Side-chain replacements in a nanobody against RadC

The starting design was a nanobody (VHH) of 116 residues, modelled with its CDR2 lying along a strand of the target, the DNA repair protein RadC from Sphingomonas. All structures were computed, and every statement about binding was inferred from them without any measurement.

Target sequence: MDYLTFDLRSETNETFRSLYLNARHELLAQDTTAKGTIDAAPFLPREIIGRALEIGATAIIVAHNHPSGDPSPSARDLECTRLLARLCHDLDISFLDHVIVGRGSFVSLRREGALE

Starting nanobody: EVQLQASGGGLVQAGGSLRLSCAASRSLFRAFELGWYRQAPGKQRELVASIITNVLILYPDSVKGRFAISRDNAENTVYLQMNSLKPEDTAVYYCNTLTLSGRDFWGQGTQVTVSS

Modelled complex:
Amino acid sequence: MDYLTFDLRSETNETFRSLYLNARHELLAQDTTAKGTIDAAPFLPREIIGRALEIGATAIIVAHNHPSGDPSPSARDLECTRLLARLCHDLDISFLDHVIVGRGSFVSLRREGALE
Amino acid sequence: EVQLQASGGGLVQAGGSLRLSCAASRSLFRAFELGWYRQAPGKQRELVASIITNVLILYPDSVKGRFAISRDNAENTVYLQMNSLKPEDTAVYYCNTLTLSGRDFWGQGTQVTVSS
């Protein structure tokens, strides 16, 4: 089974993971970026898009944890996610979801209707 | 056809196991996200397990290590293997798909009752 288990719940720092997929939604690459003690450091849409274009990915999933344990999206999470989704749409890349992981739960921004 | 049929529920003693299954149409099974939810009387519905494409599997802490989601692409069926069941796992369990447009499609639930 080629599934990845997403396990960011025990991280003390905000850790970001991006998954790059082909048109059949098969995993091409995975990047992990751990941030230090600065918890306001957002993921960077331009770096994700650049990586996707380098790989030739046609679909993207992103995920990160909130060390606080609260998976509710911050305003910056939403802002960065909306930009990433718009860039994907303009480049014919399918932005599938952004998953935020807390201590005992997680939030899918697509399931929450937070993506436009 | 938007039909998701969850089955396999029943009465089981604490510590026991059950395997739930959910058959879907081919188009719904190939949606980007398949999930299992549960709802106990008087409580909010909660996500129990999710598969995004064939790539990412997510569990909340309450079930991680005890529950396993899997899929059979040839049979258009998603499964939830539930081990080490506890009385607090008692709920109606539903399967669900999510499209890229953000629309949820829900099946009928199956009752799981765990006696102490």
């Amino acid at each position: 089974m080629d599934y990845l288990t997403f396990d960011l719940r025990s991280e003390t720092n905000e850790t970001f993971r991006s998954l790059y997929l082909n048109a059949r939604h098969e995993l091409l690459a995975q990047d992990t970026t751990a941030k230090g003690t600065i918890d306001a450091a957002p993921f960077l849409p331009r770096e994700i898009i650049g990586r996707a274009l380098e790989i030739g990915a046609t679909a993207i999933i992103v995920a990160h944890n909130h060390p606080s344990g609260d998976p509710s999206p911050s305003a910056r999470d939403l802002e960065c996610t909306r930009l990433l989704a718009r860039l994907c749409h303009d480049l014919d890349i399918s932005f599938l979801d952004h998953v935020i992981v807390g201590r005992g739960s997680f939030v899918s921004l697509r399931r929450e209707g937070a993506l436009e | 056809e938007v039909q998701l049929q969850a089955s396999g529920g029943g009465l089981v003693q604490a510590g026991g196991s059950l395997r739930l299954s959910c058959a879907a149409s081919r188009s719904l099974f190939r949606a980007f996200e398949l999930g299992w939810y549960r709802q106990a009387p008087g409580k909010q519905r909660e996500l129990v397990a999710s598969i995004i494409t064939n790539v990412l599997i997510l569990y909340p802490d309450s079930v991680k290590g005890r529950f396993a989601i899997s899929r059979d692409n040839a049979e258009n069926t998603v499964y939830l293997q539930m081990n080490s069941l506890k009385p607090e796992d008692t709920a109606v369990y539903y399967c669900n798909t999510l499209t890229l447009s953000g629309r949820d499609f829900w099946g009928q639930g199956t009752q799981v009752t765990v006696s102490s």

Numbering ran sequentially along each chain, without an antibody scheme. In CDR2, Val55 and Ile57 formed backbone hydrogen bonds with target Leu4, while Ile52, Leu56 and Leu58 covered a hydrophobic surface including target Phe6, Leu19, Ile61, Val99 and Phe106. CDR1 and CDR3 met target Leu96 and the helix bearing target Arg110 and Arg111. The framework also took part, with salt bridges from Asp61 to target Arg9 and from Lys64 to target Asp7. Each round made replacements in the incumbent, the best nanobody so far.

Round 1. Leu58 to Ile in CDR2 and Leu98 to Phe in CDR3 left predicted affinity about the same, and neither was kept. Ile58 still met target Phe106 but no longer reached target Phe6 or Val99, although binder Leu56 picked up the latter. Phe98 lay against target Arg110 and Arg111, as the leucine had.

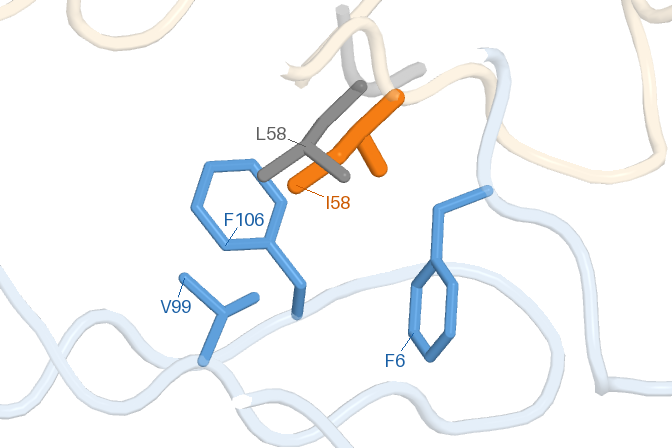
Leu58 to Ile, with the old side chain in gray, the new one in orange, and target Phe6, Val99 and Phe106 in blue. Each close-up shows one of several predicted models, with close polar atoms joined by dashes; the text counts only contacts that most of the models share.

Round 2. Glu33 to Val in CDR1 and Ser101 to Gly in CDR3 were predicted to weaken binding greatly. Glu33 had formed a salt bridge with target Arg111 while sitting near the like charge of target Asp97; Ser101 had no stable partner. Losing the bridge in this design, or loosening CDR3, may have mattered, but the variant could not be placed reliably on the target.

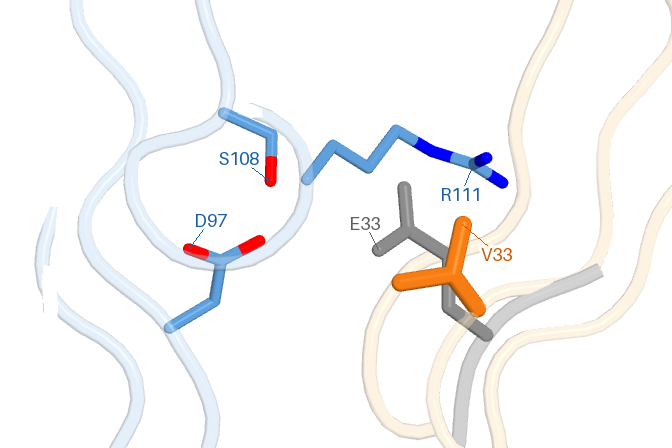
Glu33 to Val, laid onto the earlier design's pose, near target Asp97, Ser108 and Arg111.

Round 3. With Leu58 to Tyr and, in CDR3, Thr99 to Ser, predicted affinity fell. Leu58 had nestled among target Phe6, Val99 and Phe106, whereas Thr99 only grazed target Arg110. A larger ring with a polar hydroxyl may have fitted that hydrophobic site poorly, though no dependable pose emerged to show it.

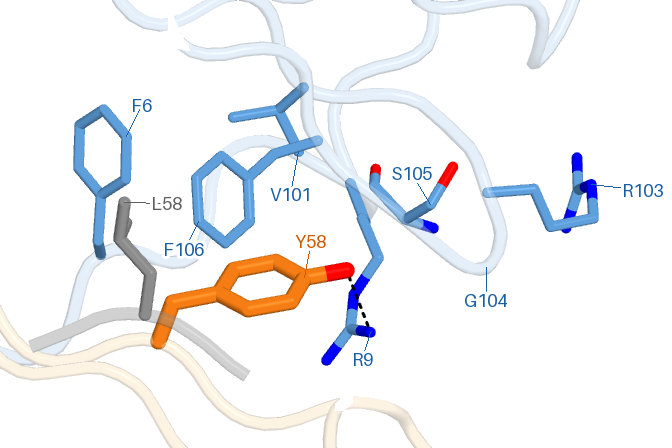
Leu58 to Tyr among target Phe6, Arg9, Val101 and Phe106.

Round 4. Phe32 to Leu in CDR1 and Thr53 to Ser in CDR2 left predicted binding essentially unchanged. Leu32 preserved the contacts with target Leu96 and Arg110, and Ser53 stayed against target His25 and added a hydrogen bond to it. Elsewhere, binder Asn54 lost its hydrogen bond to target Tyr3. The starting design remained the incumbent.

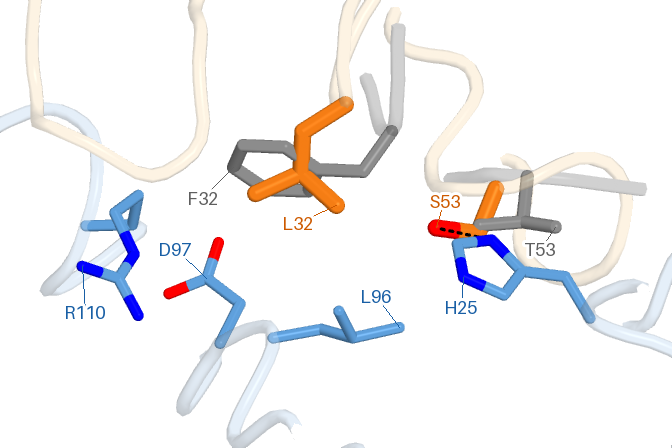
Thr53 to Ser and Phe32 to Leu, with target His25, Leu96, Asp97 and Arg110.

Round 5. Glu33 to Gly together with Thr53 to Ser made predicted affinity fall steeply. The model gave no trustworthy arrangement of the complex. Since Ser53 had just been tolerated, suspicion fell on the glycine, which removed the salt bridge to target Arg111, though that inference applied only to this sequence background.

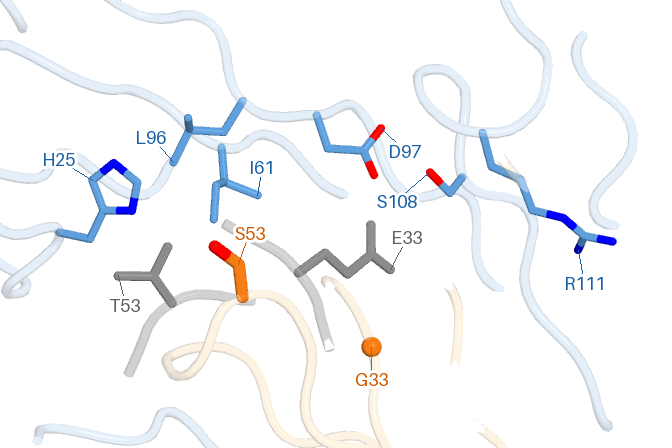
Thr53 to Ser and Glu33 to Gly, with target His25, Asp97 and Arg111.

Round 6. Phe32 to Trp and, in CDR3, Leu100 to Tyr were predicted to weaken binding. Both original residues had rested on target Leu96 and Arg110, and Leu100 also made a backbone hydrogen bond to that arginine. Enlarging both may have crowded their shared patch, but the new contacts were uncertain.

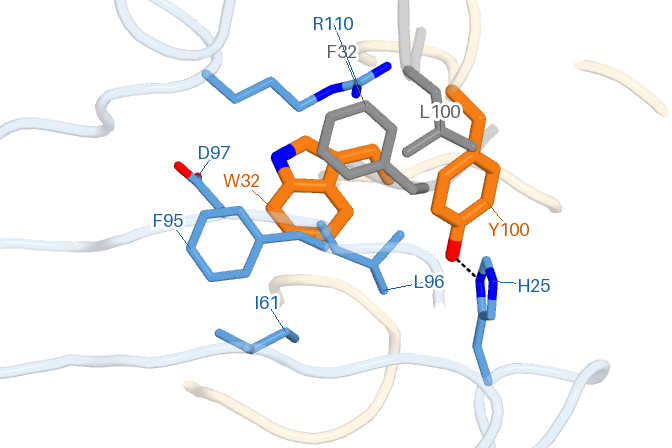
Phe32 to Trp and Leu100 to Tyr around target Leu96, Asp97 and Arg110.

Round 7. Asn54 to Pro in CDR2 and Leu100 to Asp brought a large fall in predicted affinity. Proline restricts the backbone and could not reproduce the asparagine's hydrogen bond to target Tyr3, while aspartate put a charge where leucine had met target Leu96. Either could have been responsible, and no clear pose was available to distinguish them.

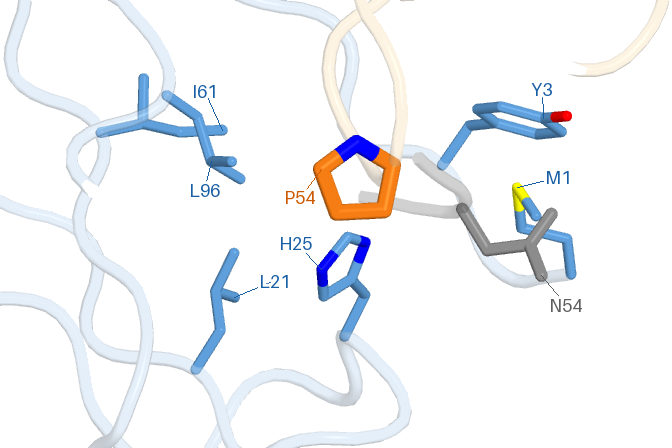
Asn54 to Pro near target Met1, Tyr3 and His25.

Round 8. After Asn54 to Gly and Leu56 to Ser, both in CDR2, predicted affinity fell. The replacements took away side chains that had covered target Tyr3 and target Phe6 and Leu19, respectively. Small, polar serine would probably bury little of that hydrophobic surface, although the variant's position was unresolved.

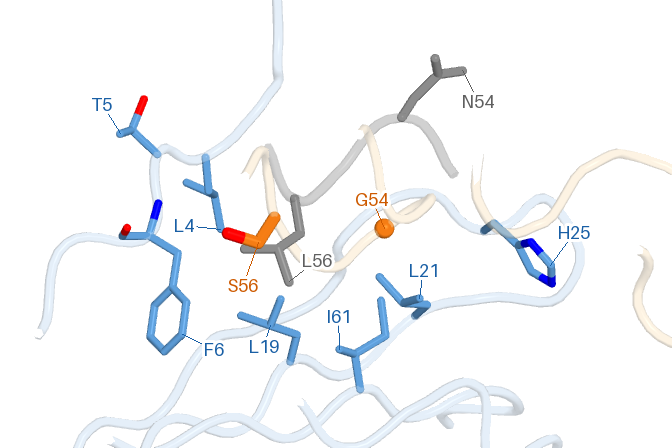
Leu56 to Ser and Asn54 to Gly, laid onto the earlier design's pose, near target Leu4, Phe6, Leu19 and His25.

Round 9. Phe32 to His and Leu98 to Phe were predicted to strengthen binding greatly, and this variant became the incumbent. His32 kept a ring against target Arg110 and formed a hydrogen bond with target Asp97, which a phenylalanine side chain cannot do. Phe98 touched target Arg111 but no longer target Arg110. In CDR2, Ser50 gained contact with target Phe106, and Ile52 with target Val99. The new hydrogen bond was a plausible contributor, but neither replacement was tested alone.

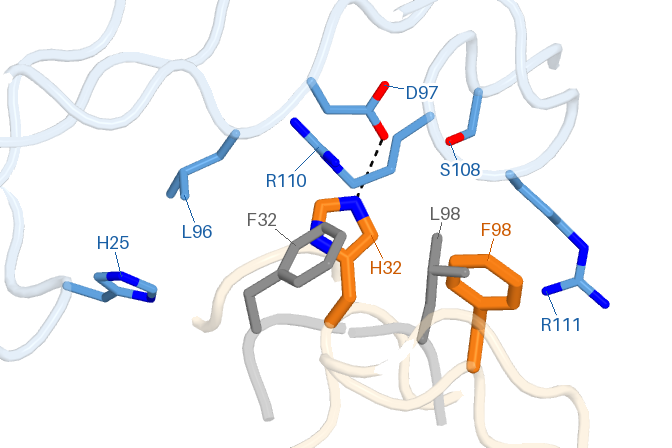
Phe32 to His and Leu98 to Phe, with target Leu96, Asp97, Arg110 and Arg111.

Round 10. Ser50 to Phe, Leu56 to Gln and Ile57 to Met, all in CDR2, sharply lowered predicted affinity. In the incumbent, Ser50 adjoined target Phe106, Leu56 lay on target Leu4, Phe6 and Val99, and Ile57 paired with the target strand. The variant had no reliable pose; added bulk at binder position 50 and polarity at 56 were possible causes.

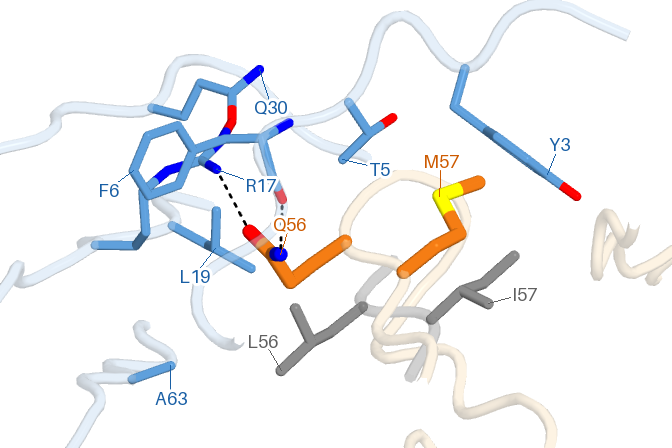
Leu56 to Gln and Ile57 to Met beside target Tyr3, Thr5, Phe6 and Leu19.

Round 11. With Phe29 to Leu in CDR1 and Thr53 to Ser, predicted affinity rose, and both were carried forward. Binder position 29 made no lasting target contact before or after. Thr53 had leaned on target Ile61 and Leu96, which serine merely brushed. Binder Glu33 gained a hydrogen bond to target Ser108 but also came near target Asp97 again, so the contacts did not clearly explain the gain.

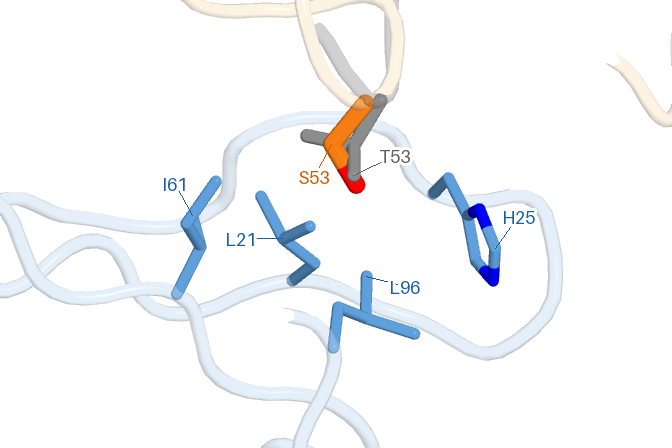
Thr53 to Ser near target Leu21, His25, Ile61 and Leu96.

Round 12. Asn54 to Leu and Leu56 to Val were predicted to weaken binding severely. Binder residue 54 moved from target Met1 to target His25. Val56 met target Ile61 instead of target Phe6, Leu19 and Val99, suggesting that a shorter side chain, although still hydrophobic, could not fill the leucine's place.

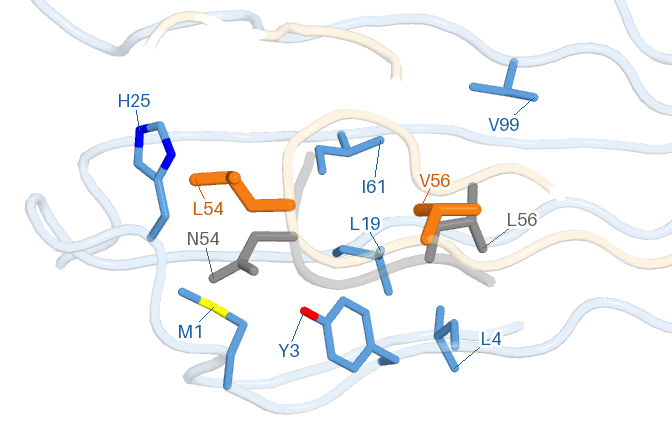
Leu56 to Val and Asn54 to Leu, with target Met1, Leu19, His25, Ile61 and Val99.

Round 13. Val55 to Tyr, Leu56 to Phe and Ile57 to Val lowered predicted affinity. Tyr55 spread over target Leu19, Leu21 and Leu27 and hydrogen-bonded to the backbone of target His25 and Leu27, while Phe56 reached target Arg17, Ile61 and Ala63 but left target Val99. The backbone hydrogen bonds to target Leu4 and Phe6 disappeared. Broader side-chain contact apparently did not make up for lost strand pairing.

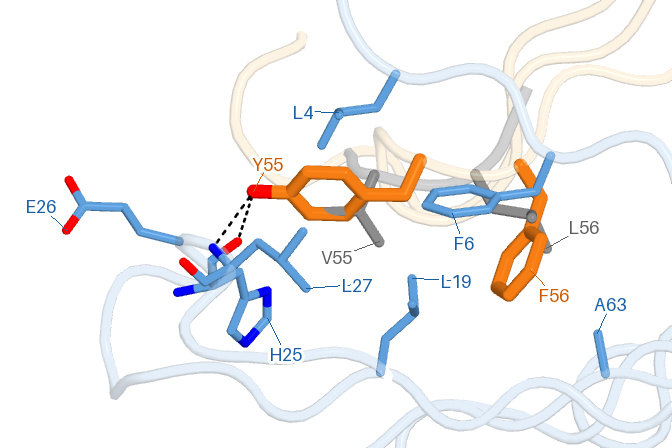
Val55 to Tyr and Leu56 to Phe, with target Leu4, Phe6, Leu19, His25 and Leu27.

Round 14. Arg30 to Ser and Glu33 to Gly in CDR1, with Ile51 to Met in CDR2, were predicted to strengthen binding and gave a new incumbent. Binder position 30 had no regular target partner in either form, and Met51 only skimmed target Tyr3, where isoleucine had rested. Gly33 gave up the glutamate's contacts, including the salt bridge to target Arg111, but also removed a negative charge beside target Asp97. Binder Tyr37 regained a hydrogen bond to target Arg111, and binder Phe98 reached target Ser108. Such compensation may explain why glycine was acceptable here, unlike in round 5.

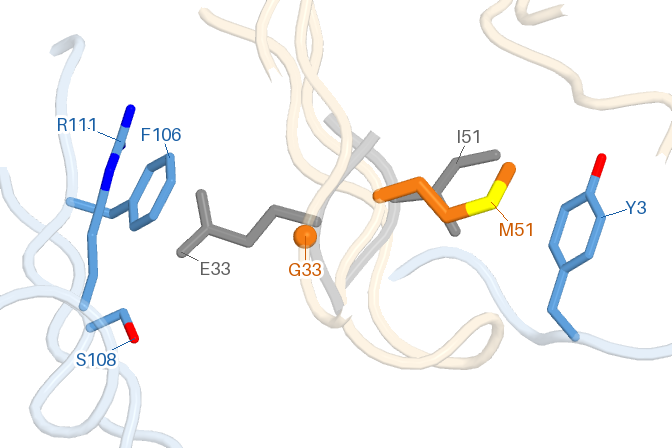
Glu33 to Gly and Ile51 to Met, with target Tyr3, Phe106, Ser108 and Arg111.

Round 15. His32 to Ile, Leu56 to Lys and Leu100 to Ser caused a steep fall in predicted affinity. They removed the side chain that bonded to target Asp97, put a charge where leucine had met target Phe6 and Val99, and shortened the side chain covering target Leu96 and Arg110. Without a credible pose, these likely costs could not be separated.

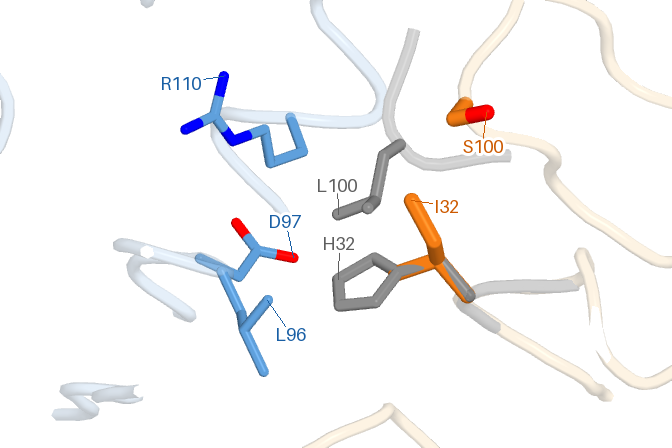
His32 to Ile and Leu100 to Ser, laid onto the earlier design's pose, near target Leu96, Asp97 and Arg110.

Round 16. Tyr59 to Phe in CDR2 and Gly102 to Leu in CDR3 were predicted to weaken binding greatly. Tyr59 had sat against target Thr5, which Phe59 hardly reached. Leu102 made fuller contact than glycine with target Arg111 and reached target Gly113, but binder Tyr37 lost its bond to that arginine and binder Leu100 left target Leu96. The added bulk may have disturbed these neighbouring interactions.

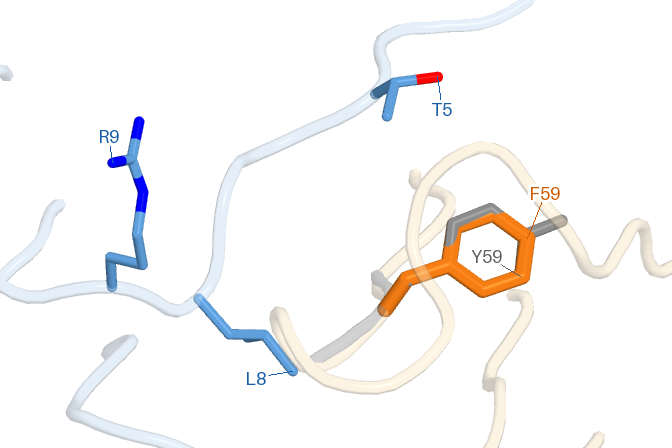
Tyr59 to Phe beside target Thr5, Leu8 and Arg9.

Round 17. With Asn96 to Tyr and Gly102 to Asp, both in CDR3, predicted affinity fell sharply. Tyr96 lost the asparagine's hydrogen bond to target Arg111 and made only glancing contact with target Phe106. Asp102 formed a backbone hydrogen bond with the arginine but no salt bridge, and the bond from binder Tyr37 vanished. Disruption around this arginine was a likely cause.

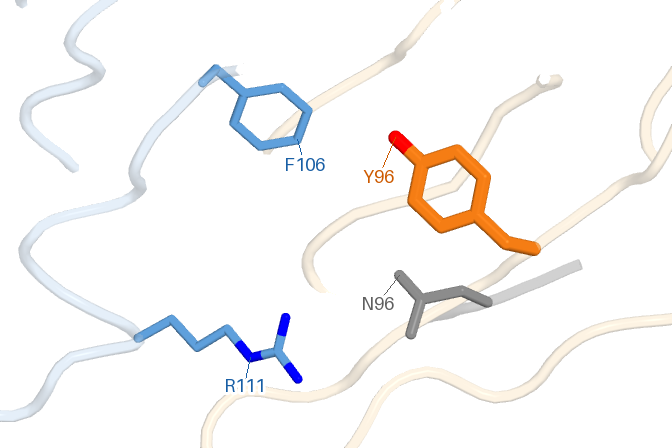
Asn96 to Tyr near target Phe106 and Arg111.

Round 18. Leu56 to Pro, with Phe98 to Tyr and Asp104 to Tyr in CDR3, was predicted to weaken binding severely, so the incumbent stayed. Proline suits strands poorly and may have distorted CDR2 beside target Phe6 and Val99. Tyr98 added a hydroxyl to the ring that had met target Ser108 and Arg111, and Tyr104 could not keep the aspartate's salt bridge to that arginine. The variant's placement was too uncertain to say which mattered.

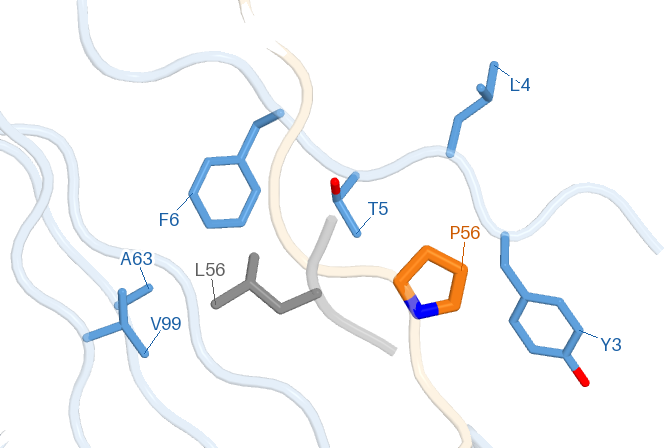
Leu56 to Pro, with target Leu4, Phe6, Ala63 and Val99.

The best design overall came from round 14, with a confidently modelled interface and a predicted affinity far above that of the start. It carried Phe29 to Leu, Arg30 to Ser, Phe32 to His, Glu33 to Gly, Ile51 to Met, Thr53 to Ser and Leu98 to Phe.

Final nanobody: EVQLQASGGGLVQAGGSLRLSCAASRSLLSAHGLGWYRQAPGKQRELVASMISNVLILYPDSVKGRFAISRDNAENTVYLQMNSLKPEDTAVYYCNTFTLSGRDFWGQGTQVTVSS

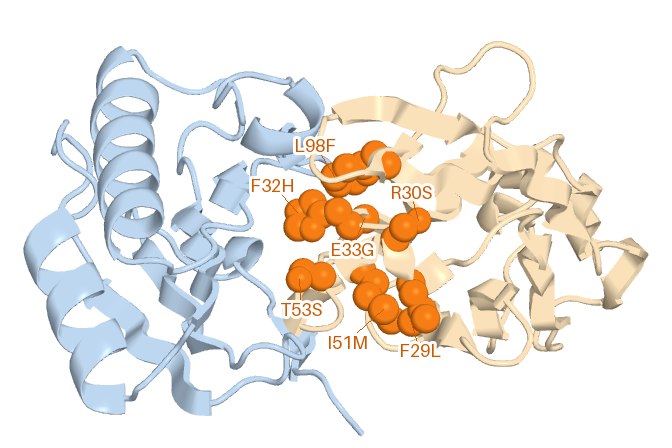
The final complex, with the target in pale blue, the nanobody in pale orange and the side chains that differ from the start as orange spheres.

The predictions favored a CDR2 that paired with the target's strand, through backbone bonds from Val55 and Ile57 to target Leu4 and Phe6, and that laid medium-sized aliphatic side chains at binder positions 52, 56 and 58 over target Phe6, Val99 and Phe106. Every variant that replaced binder Leu56 had lower predicted affinity, although each carried other replacements too.

Around target Leu96 and Asp97, the favored binder residues were His32, a ring able to hydrogen-bond, and the hydrophobic Leu100. Target Arg111 was best accommodated by hydrogen bonds from binder Tyr37 and Asn96, the ring of binder Phe98 and a salt bridge from binder Asp104; in that setting, an acid at binder position 33 was dispensable. The predictions argued against combinations that broke the strand pairing, put polar or much larger side chains at binder positions 56, 58 or 100, or disturbed the hydrogen bonds around target Arg111.